Biochemist: The target is an ArnR1-like winged helix-turn-helix domain-containing protein from Methanosarcinales, possibly just one domain of it.

Its sequence is: MTDDINPDYEYEVARFYQSLGINQGIGDIQYRLILKVLEANKDRSTEFSEIRKYTDPFAERGSIGSKIKTVFLRNELAVKIKHGGYKITNKGLVAANLLKVSTLFYREVDKLSNIIDRMP

The starting minibinder, 71 residues long, is: SREELVKELVEALRSAVAFVDFAVDEGEFELAKKAAKEVVKIAEAILKYAKDPEDIEEVRRFLEKMKRVAR

Predicted structure:
């Protein structure tokens, strides 16, 4: 499940959305990676260290902790499990579906742009 | 051939429009607006190359729809 997470590709998609003026949510690399890890572990809790494994190249530990609290917990996309860890909620799964759709849209736009660039 | 590439562009345009419609249905209006602006640029580019009247008509319908979402 987590083997399908490609952080470099998620960064590429995030940069696309930032170029459209979308800097939060689907345009935020930290958001994208946290949500994908939580979704990949939907049937169990996710430790903070499992999230950091993917986010460390892009962000400091404190930044990730703050993002989890202010975006995921506050908006009920995830819940904190007793004794540590986080589990995605049904609302979080809806957000993960939007994330998947956002990636598919980028793929279509990128494909279209490449074809158009080859046209005289 | 150019016509084959235009057919591929129109097919991909349908998919892109469907994603904008999905965003609207989900209440993601800011995303839908910004995505629709990108789709408008693509539709306008396709119209520069499309020659089949059915393709031109379809792309123009999508273009008008996406312009409304982009407002």
């Amino acid at each position: 499940m987590t083997d399908d997470i490609n952080p470099d590709y998620e960064y590429e998609v995030a940069r696309f959305y930032q170029s459209l003026g979308i800097n939060q949510g689907i345009g935020d690399i930290q958001y994208r990676l946290i949500l994908k890890v939580l979704e990949a572990n939907k049937d169990r809790s996710t430790e903070f260290s499992e999230i950091r494994k993917y986010t460390d190249p892009f962000a400091e530990r404190g930044s990730i902790g703050s993002k989890i609290k202010t975006v995921f917990l506050r908006n009920e996309l995830a819940v904190k499990i007793k004794h540590g860890g986080y589990k995605i909620t049904n609302k979080g799964l809806v957000a993960a579906n939007l994330l998947k759709v956002s990636t598919l849209f980028y793929r279509e736009v990128d494909k279209l742009s490449n074809i158009i660039d080859r046209m005289p | 051939s150019r016509e084959e590439l235009v057919k591929e562009l129109v097919e991909a345009l349908r998919s892109a429009v469907a994603f904008v419609d999905f965003a609207v249905d989900e209440g993601e209006f800011e995303l839908a607006k910004k995505a629709a602006k990108e789709v408008v640029k693509i539709a306008e580019a396709i119209l520069k190359y499309a020659k089949d009247p059915e393709d031109i008509e379809e792309v123009r319908r999508f273009l008008e729809k996406m312009k409304r979402v982009a407002r």

Where do they meet?

Structural biologist: Two binder helices lie against a mostly helical, largely hydrophobic site. It runs from target Val94 to Met119 and includes a patch around target Tyr17 and Ile22. Every structure here is a model, and every verdict on binding is computed from the modelled interface, not measured.

Biochemist: Binder Leu13, in helix 1, only grazes target Leu112. With Leu13Arg, would the complex be more or less stable?

Structural biologist: Far less stable, by prediction, so the start remains the parent sequence, the best so far on which each variant is built. The arginine variant cannot be placed reliably on the target. Leucine may support the binder's own core, where a charge would be costly, but the contacts cannot show that.

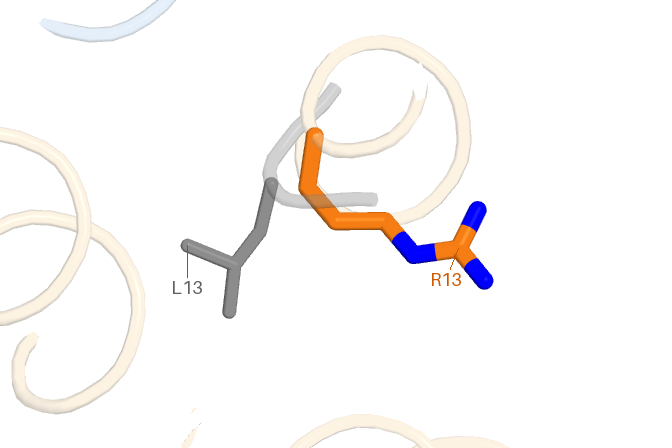
Leu13Arg, with no target residue near enough to draw; close-ups show the old side chain in gray, the new in orange and target residues in blue. Only one of the repeated predictions is pictured each time, with dashes for its possible hydrogen bonds; only those that persist from model to model count as bonds in the text.

Biochemist: Leu5, in binder helix 1, rests against target Ile115. Is Leu5Tyr worth making?

Structural biologist: Not for binding, where no real difference is expected, so leucine stays. Tyrosine keeps target Ile115 and also reaches Met119, but extra contact at this end of the site seems to add little.

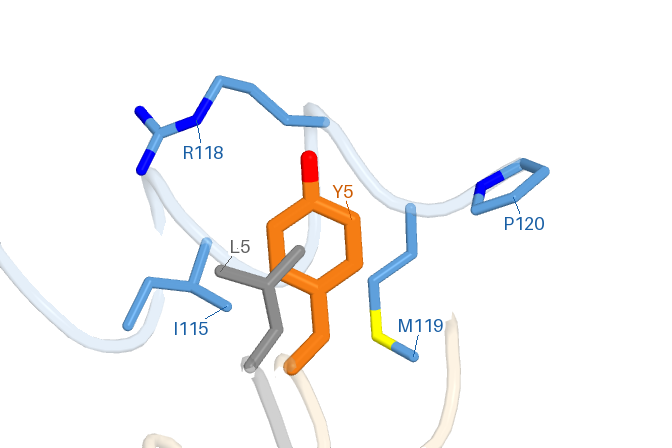
Leu5Tyr beside target Ile115, Arg118, Met119 and Pro120.

Biochemist: Binder Ala12, further along helix 1, touches target Leu112. What is expected of the affinity with Ala12Ser?

Structural biologist: A large predicted increase, and this becomes the parent sequence. Serine still touches target Leu112 and adds a hydrogen bond to Glu108. Its hydroxyl probably helps by engaging a carboxylate that alanine leaves unused, while taking little extra room.

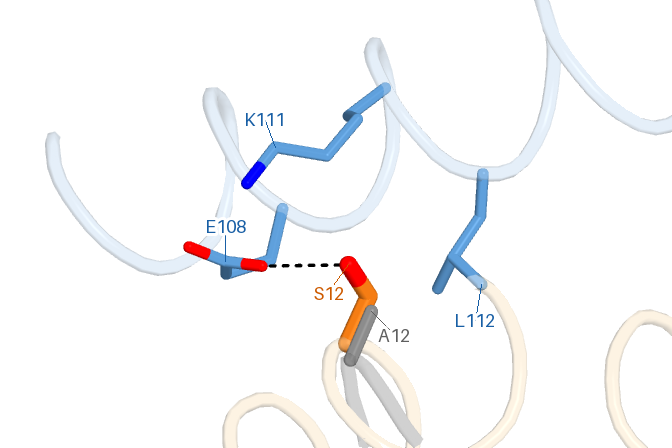
Ala12Ser with target Glu108, Lys111 and Leu112.

Biochemist: Phe22 in binder helix 1 meets target Val101, and Ala35 in helix 2 meets target Phe105. Do Phe22Tyr and Ala35Leu together give the target a stronger partner?

Structural biologist: Yes, a stronger one is predicted, and both are carried forward. Tyrosine covers target Leu98 as well as Val101, while leucine spans target Tyr17 and Phe105. Among other adjustments, binder Phe19 gains target Leu104 and binder Leu31 gains target Leu98. The larger side chains plausibly fill out the hydrophobic interface, though neither can be credited alone.

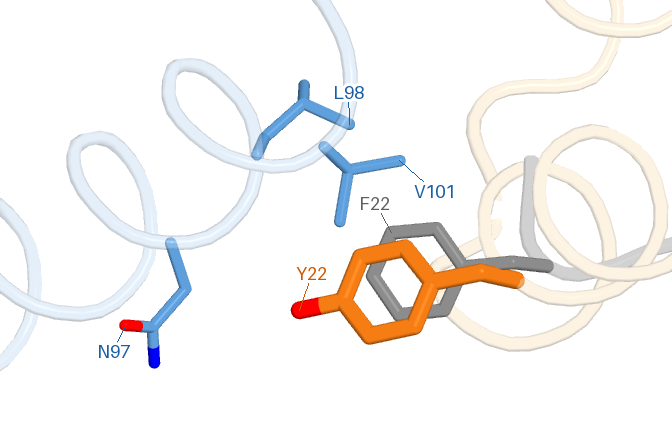
Phe22Tyr near target Asn97, Leu98 and Val101.

Biochemist: In binder helix 2, Leu31 lies against target Ile26 and Leu98, and Ile42 against target Val109 and Leu112. Would Leu31Ser with Ile42Leu make the complex more or less stable?

Structural biologist: Much less stable in the model, so neither is kept. Serine only brushes target Ile22, whereas the new leucine retains both of isoleucine's partners. I suspect the loss of hydrophobic bulk at position 31, although the altered branching at 42 could contribute.

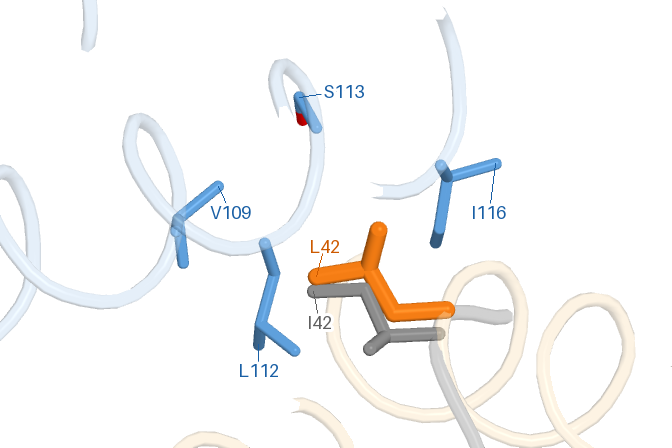
Ile42Leu among target Val109, Leu112, Ser113 and Ile116.

Biochemist: Binder Arg2, at the start of helix 1, hardly reaches target Met119 and Pro120. Is Arg2Phe worthwhile?

Structural biologist: Predicted binding is about the same, so the parent sequence stands. The ring settles against target Met119, but this peripheral contact may be too exposed to matter.

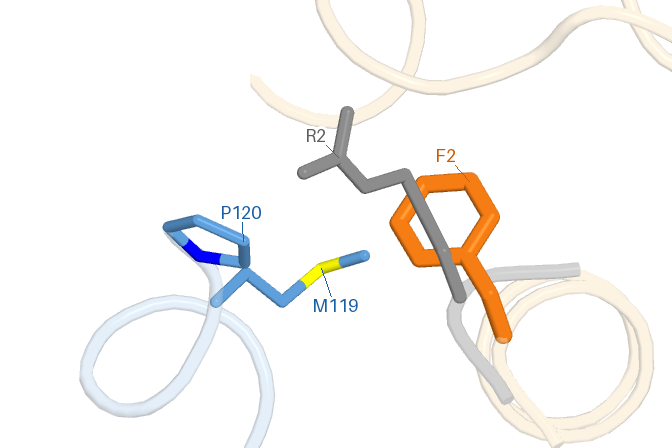
Arg2Phe beside target Met119 and Pro120.

Biochemist: Glu38, in binder helix 2, leans on target Val109. How is affinity expected to respond to Glu38Gly?

Structural biologist: With a large predicted drop, so glutamate stays. Glycine makes no consistent contact, and binder Leu31 loses target Leu98. Glutamate's methylene groups can pack against a nonpolar surface despite its charged tip. Glycine removes them and probably loosens the helix too.

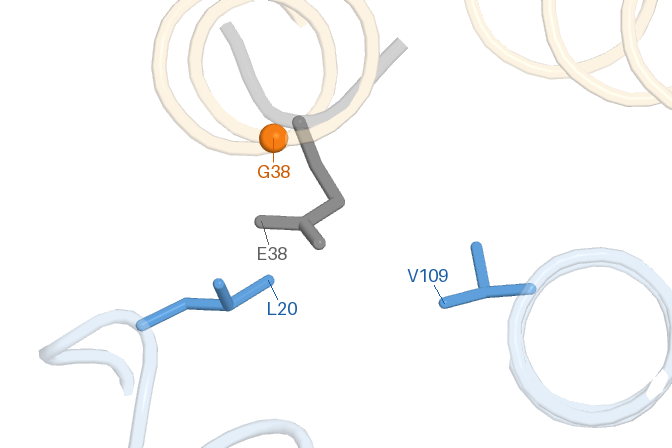
Glu38Gly with target Leu20 and Val109.

Biochemist: Back at binder Arg2, with its faint contact to target Met119 and Pro120, does Arg2Tyr make a stronger partner than the parent sequence?

Structural biologist: No, an equivalent one by prediction, and arginine remains. Tyrosine lies against both target residues, yet like phenylalanine it brings no clear benefit. That suggests this edge has little to offer.

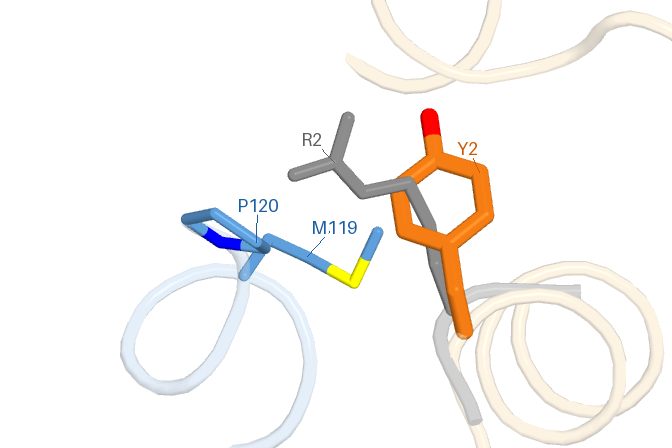
Arg2Tyr next to target Met119 and Pro120.

Biochemist: In binder helix 1, Phe19 contacts target Val101, Leu104, Phe105 and Glu108, while Tyr22 covers target Leu98 and Val101. With Phe19Asp and Tyr22Met, is the complex more or less stable?

Structural biologist: It is computed to be far less stable, and both are dropped. Aspartate keeps target Val101 and Phe105, even hydrogen bonding to the latter's backbone, but gives up Leu104 and Glu108. Methionine holds only target Val101, and binder Leu35 loses target Tyr17. Burying a carboxylate in a greasy patch near target Glu108 likely costs more than a hydrogen bond repays, though the two changes are not separated.

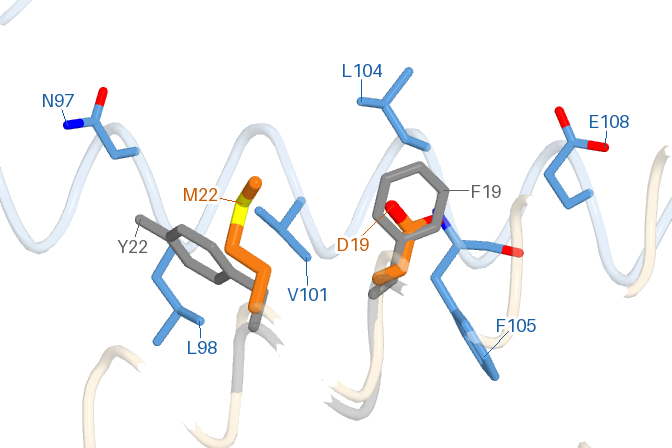
Phe19Asp and Tyr22Met facing target Leu98, Val101, Leu104, Phe105 and Glu108.

Biochemist: Binder Ser12 hydrogen bonds to target Glu108 and touches Leu112, and binder Leu35 spans target Tyr17 and Phe105. Is Ser12Asn with Leu35Ala worth having?

Structural biologist: Probably not, as binding is predicted to fall sharply. The parent sequence stays. Asparagine touches target Lys111 and Leu112 without the bond to Glu108, and alanine falls short of target Tyr17. Either loss could be responsible, and a new hydrogen bond from binder Tyr22 to target Asn97 apparently cannot compensate.

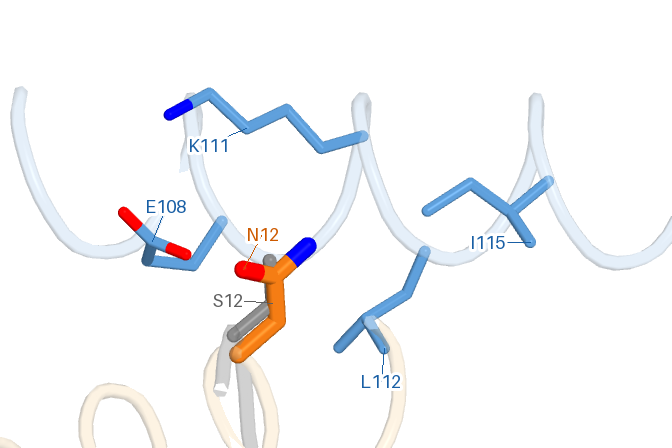
Ser12Asn with target Glu108, Lys111, Leu112 and Ile115.

Biochemist: Ala16 in binder helix 1 touches target Phe105. A turn away, binder Phe19 meets target Val101, Leu104, Phe105 and Glu108. What affinity shift is expected from Ala16Leu with Phe19Met?

Structural biologist: An increase is predicted, and both enter the parent sequence. Leucine reaches target Phe105, Glu108 and Val109, while methionine keeps target Val101, Leu104 and Phe105. Leucine may fill spare space, with flexible methionine fitting beside it, but the gain belongs to the pair.

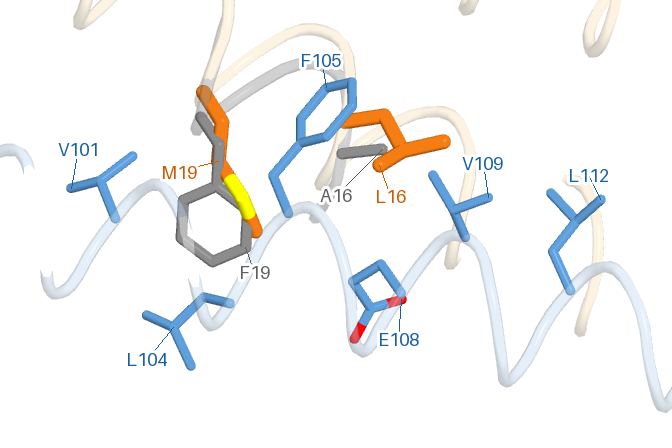
Ala16Leu and Phe19Met against target Val101, Leu104, Phe105, Glu108 and Val109.

Biochemist: Glu8 in binder helix 1 touches target Ile115, and binder Leu16 now sits on target Phe105, Glu108 and Val109. Would Glu8Phe with Leu16Lys give the target a stronger partner?

Structural biologist: No, a far weaker one is predicted, so neither is adopted. No trustworthy bound arrangement emerges, leaving no contacts to interpret. Lysine might seem a match for target Glu108, but I suspect its charge is poorly tolerated beside target Phe105 and Val109. The phenylalanine could also play a part.

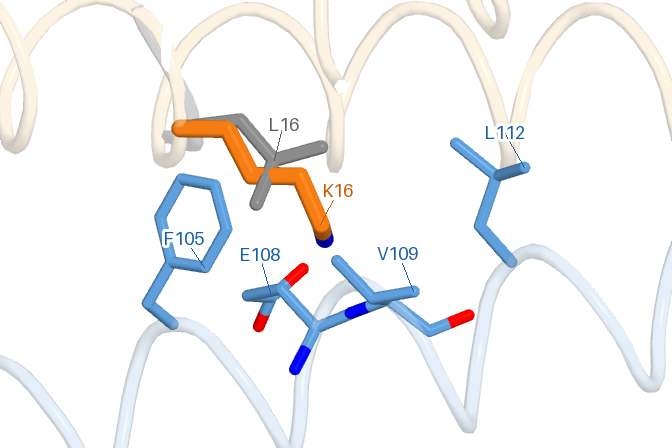
Leu16Lys, with the variant laid onto the earlier design's pose, near target Phe105, Glu108, Val109 and Leu112.

Biochemist: In binder helix 2, Lys34 hydrogen bonds to the backbone of target Gly21 and rests on Ile22, while Leu35 meets target Tyr17 and Phe105. Would Lys34Gly with Leu35Ala raise or lower the complex's stability?

Structural biologist: Lower it greatly, the model says, so both residues stay. The binder shifts on the target, glycine has no lasting contact, and alanine meets target Leu98 instead. These neighbours probably hold helix 2 in position, and glycine may also weaken the helix itself. Their separate effects are unknown.

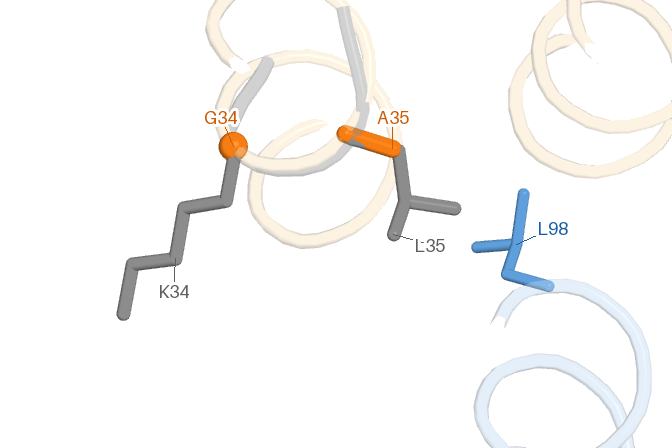
Lys34Gly and Leu35Ala near target Leu98, with the old binder laid onto the new pose.

Biochemist: Binder Glu8 lies against target Ile115. Is Glu8Leu by itself worth it?

Structural biologist: Not for binding, which is expected to stay about level, so glutamate is retained. Leucine touches the same target residue. Glutamate's carbon chain presumably supplies what packing is useful there.

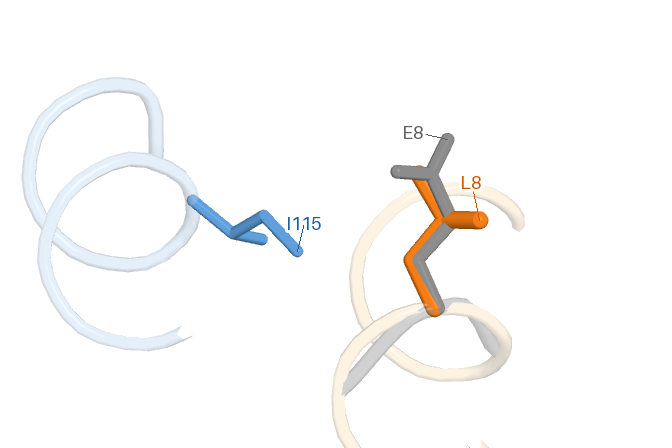
Glu8Leu beside target Ile115.

Biochemist: Binder Arg2 skims target Met119, and binder Ser12 bonds to target Glu108 while touching Leu112. What should Arg2Glu with Ser12Ile do to affinity?

Structural biologist: Nothing to speak of is predicted, and the parent sequence is kept. Glutamate rests on target Met119. Isoleucine lacks the hydrogen bond but lies against target Glu108, Lys111 and Leu112. Since position 2 has seemed indifferent, broader packing may substitute for serine's bond, although opposing effects of the two changes remain possible.

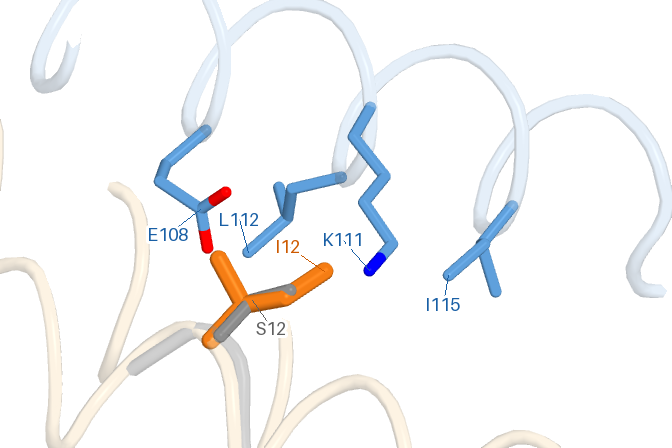
Ser12Ile among target Glu108, Lys111, Leu112 and Ile115.

Biochemist: Binder Leu16 contacts target Phe105, Glu108 and Val109, and binder Met19 contacts target Val101, Leu104 and Phe105. Does Leu16Ser with Met19Phe make a stronger partner?

Structural biologist: No, a weaker one by prediction, so it is set aside. Serine touches only target Phe105, while phenylalanine keeps methionine's partners and adds target Glu108. With phenylalanine at 19, both alanine and serine at 16 trail the leucine and methionine pair. That suggests bulk at 16 matters, without isolating it.

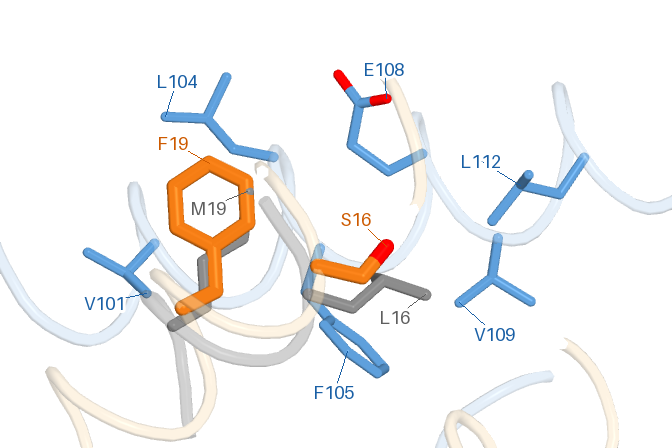
Leu16Ser and Met19Phe with target Val101, Leu104, Phe105, Glu108 and Val109.

Biochemist: Which design comes out best overall?

Structural biologist: The one carrying Ala12Ser, Ala16Leu, Phe19Met, Phe22Tyr and Ala35Leu. Its predicted binding is far better than the start's, and its interface is modelled with confidence.

Its sequence is: SREELVKELVESLRSLVAMVDYAVDEGEFELAKKLAKEVVKIAEAILKYAKDPEDIEEVRRFLEKMKRVAR

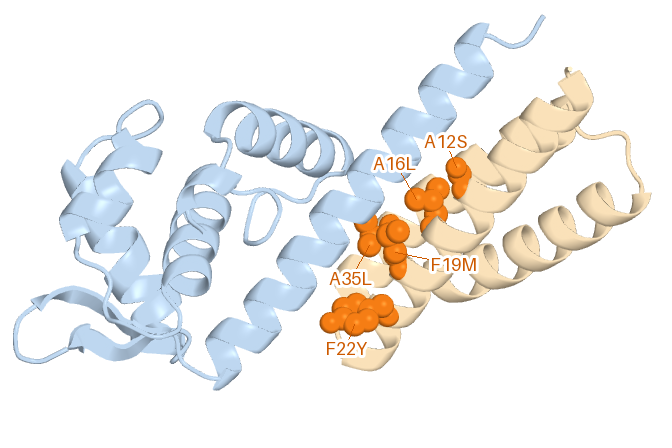
The whole final complex, with the target pale blue, the binder pale orange and side chains that differ from the start as orange spheres.

Biochemist: So what does this target want from a binder?

Structural biologist: The predictions favor substantial, largely nonpolar side chains over the target surface from Leu98 to Val109. Binder Leu16, Met19 and Tyr22 supply them from helix 1, and Leu31 and Leu35 from helix 2, with Leu9 and Ile42 extending the contact over target Leu112. At binder position 12 they favor serine bonding to target Glu108, though isoleucine appears able to stand in. They also favor keeping the long side chains of binder Lys34 and Glu38, which reach the target stretch from Leu20 to Ile22.

They disfavor charge at binder positions 13, 16 and 19, small residues at 16, 31 and 35, and glycine at 34 and 38. Of those warnings, only the ones at 13 and 38 rest on single changes. Added aromatic or nonpolar surface at binder positions 2, 5 and 8 brings no predicted gain, so the middle of the site seems to matter more than that edge.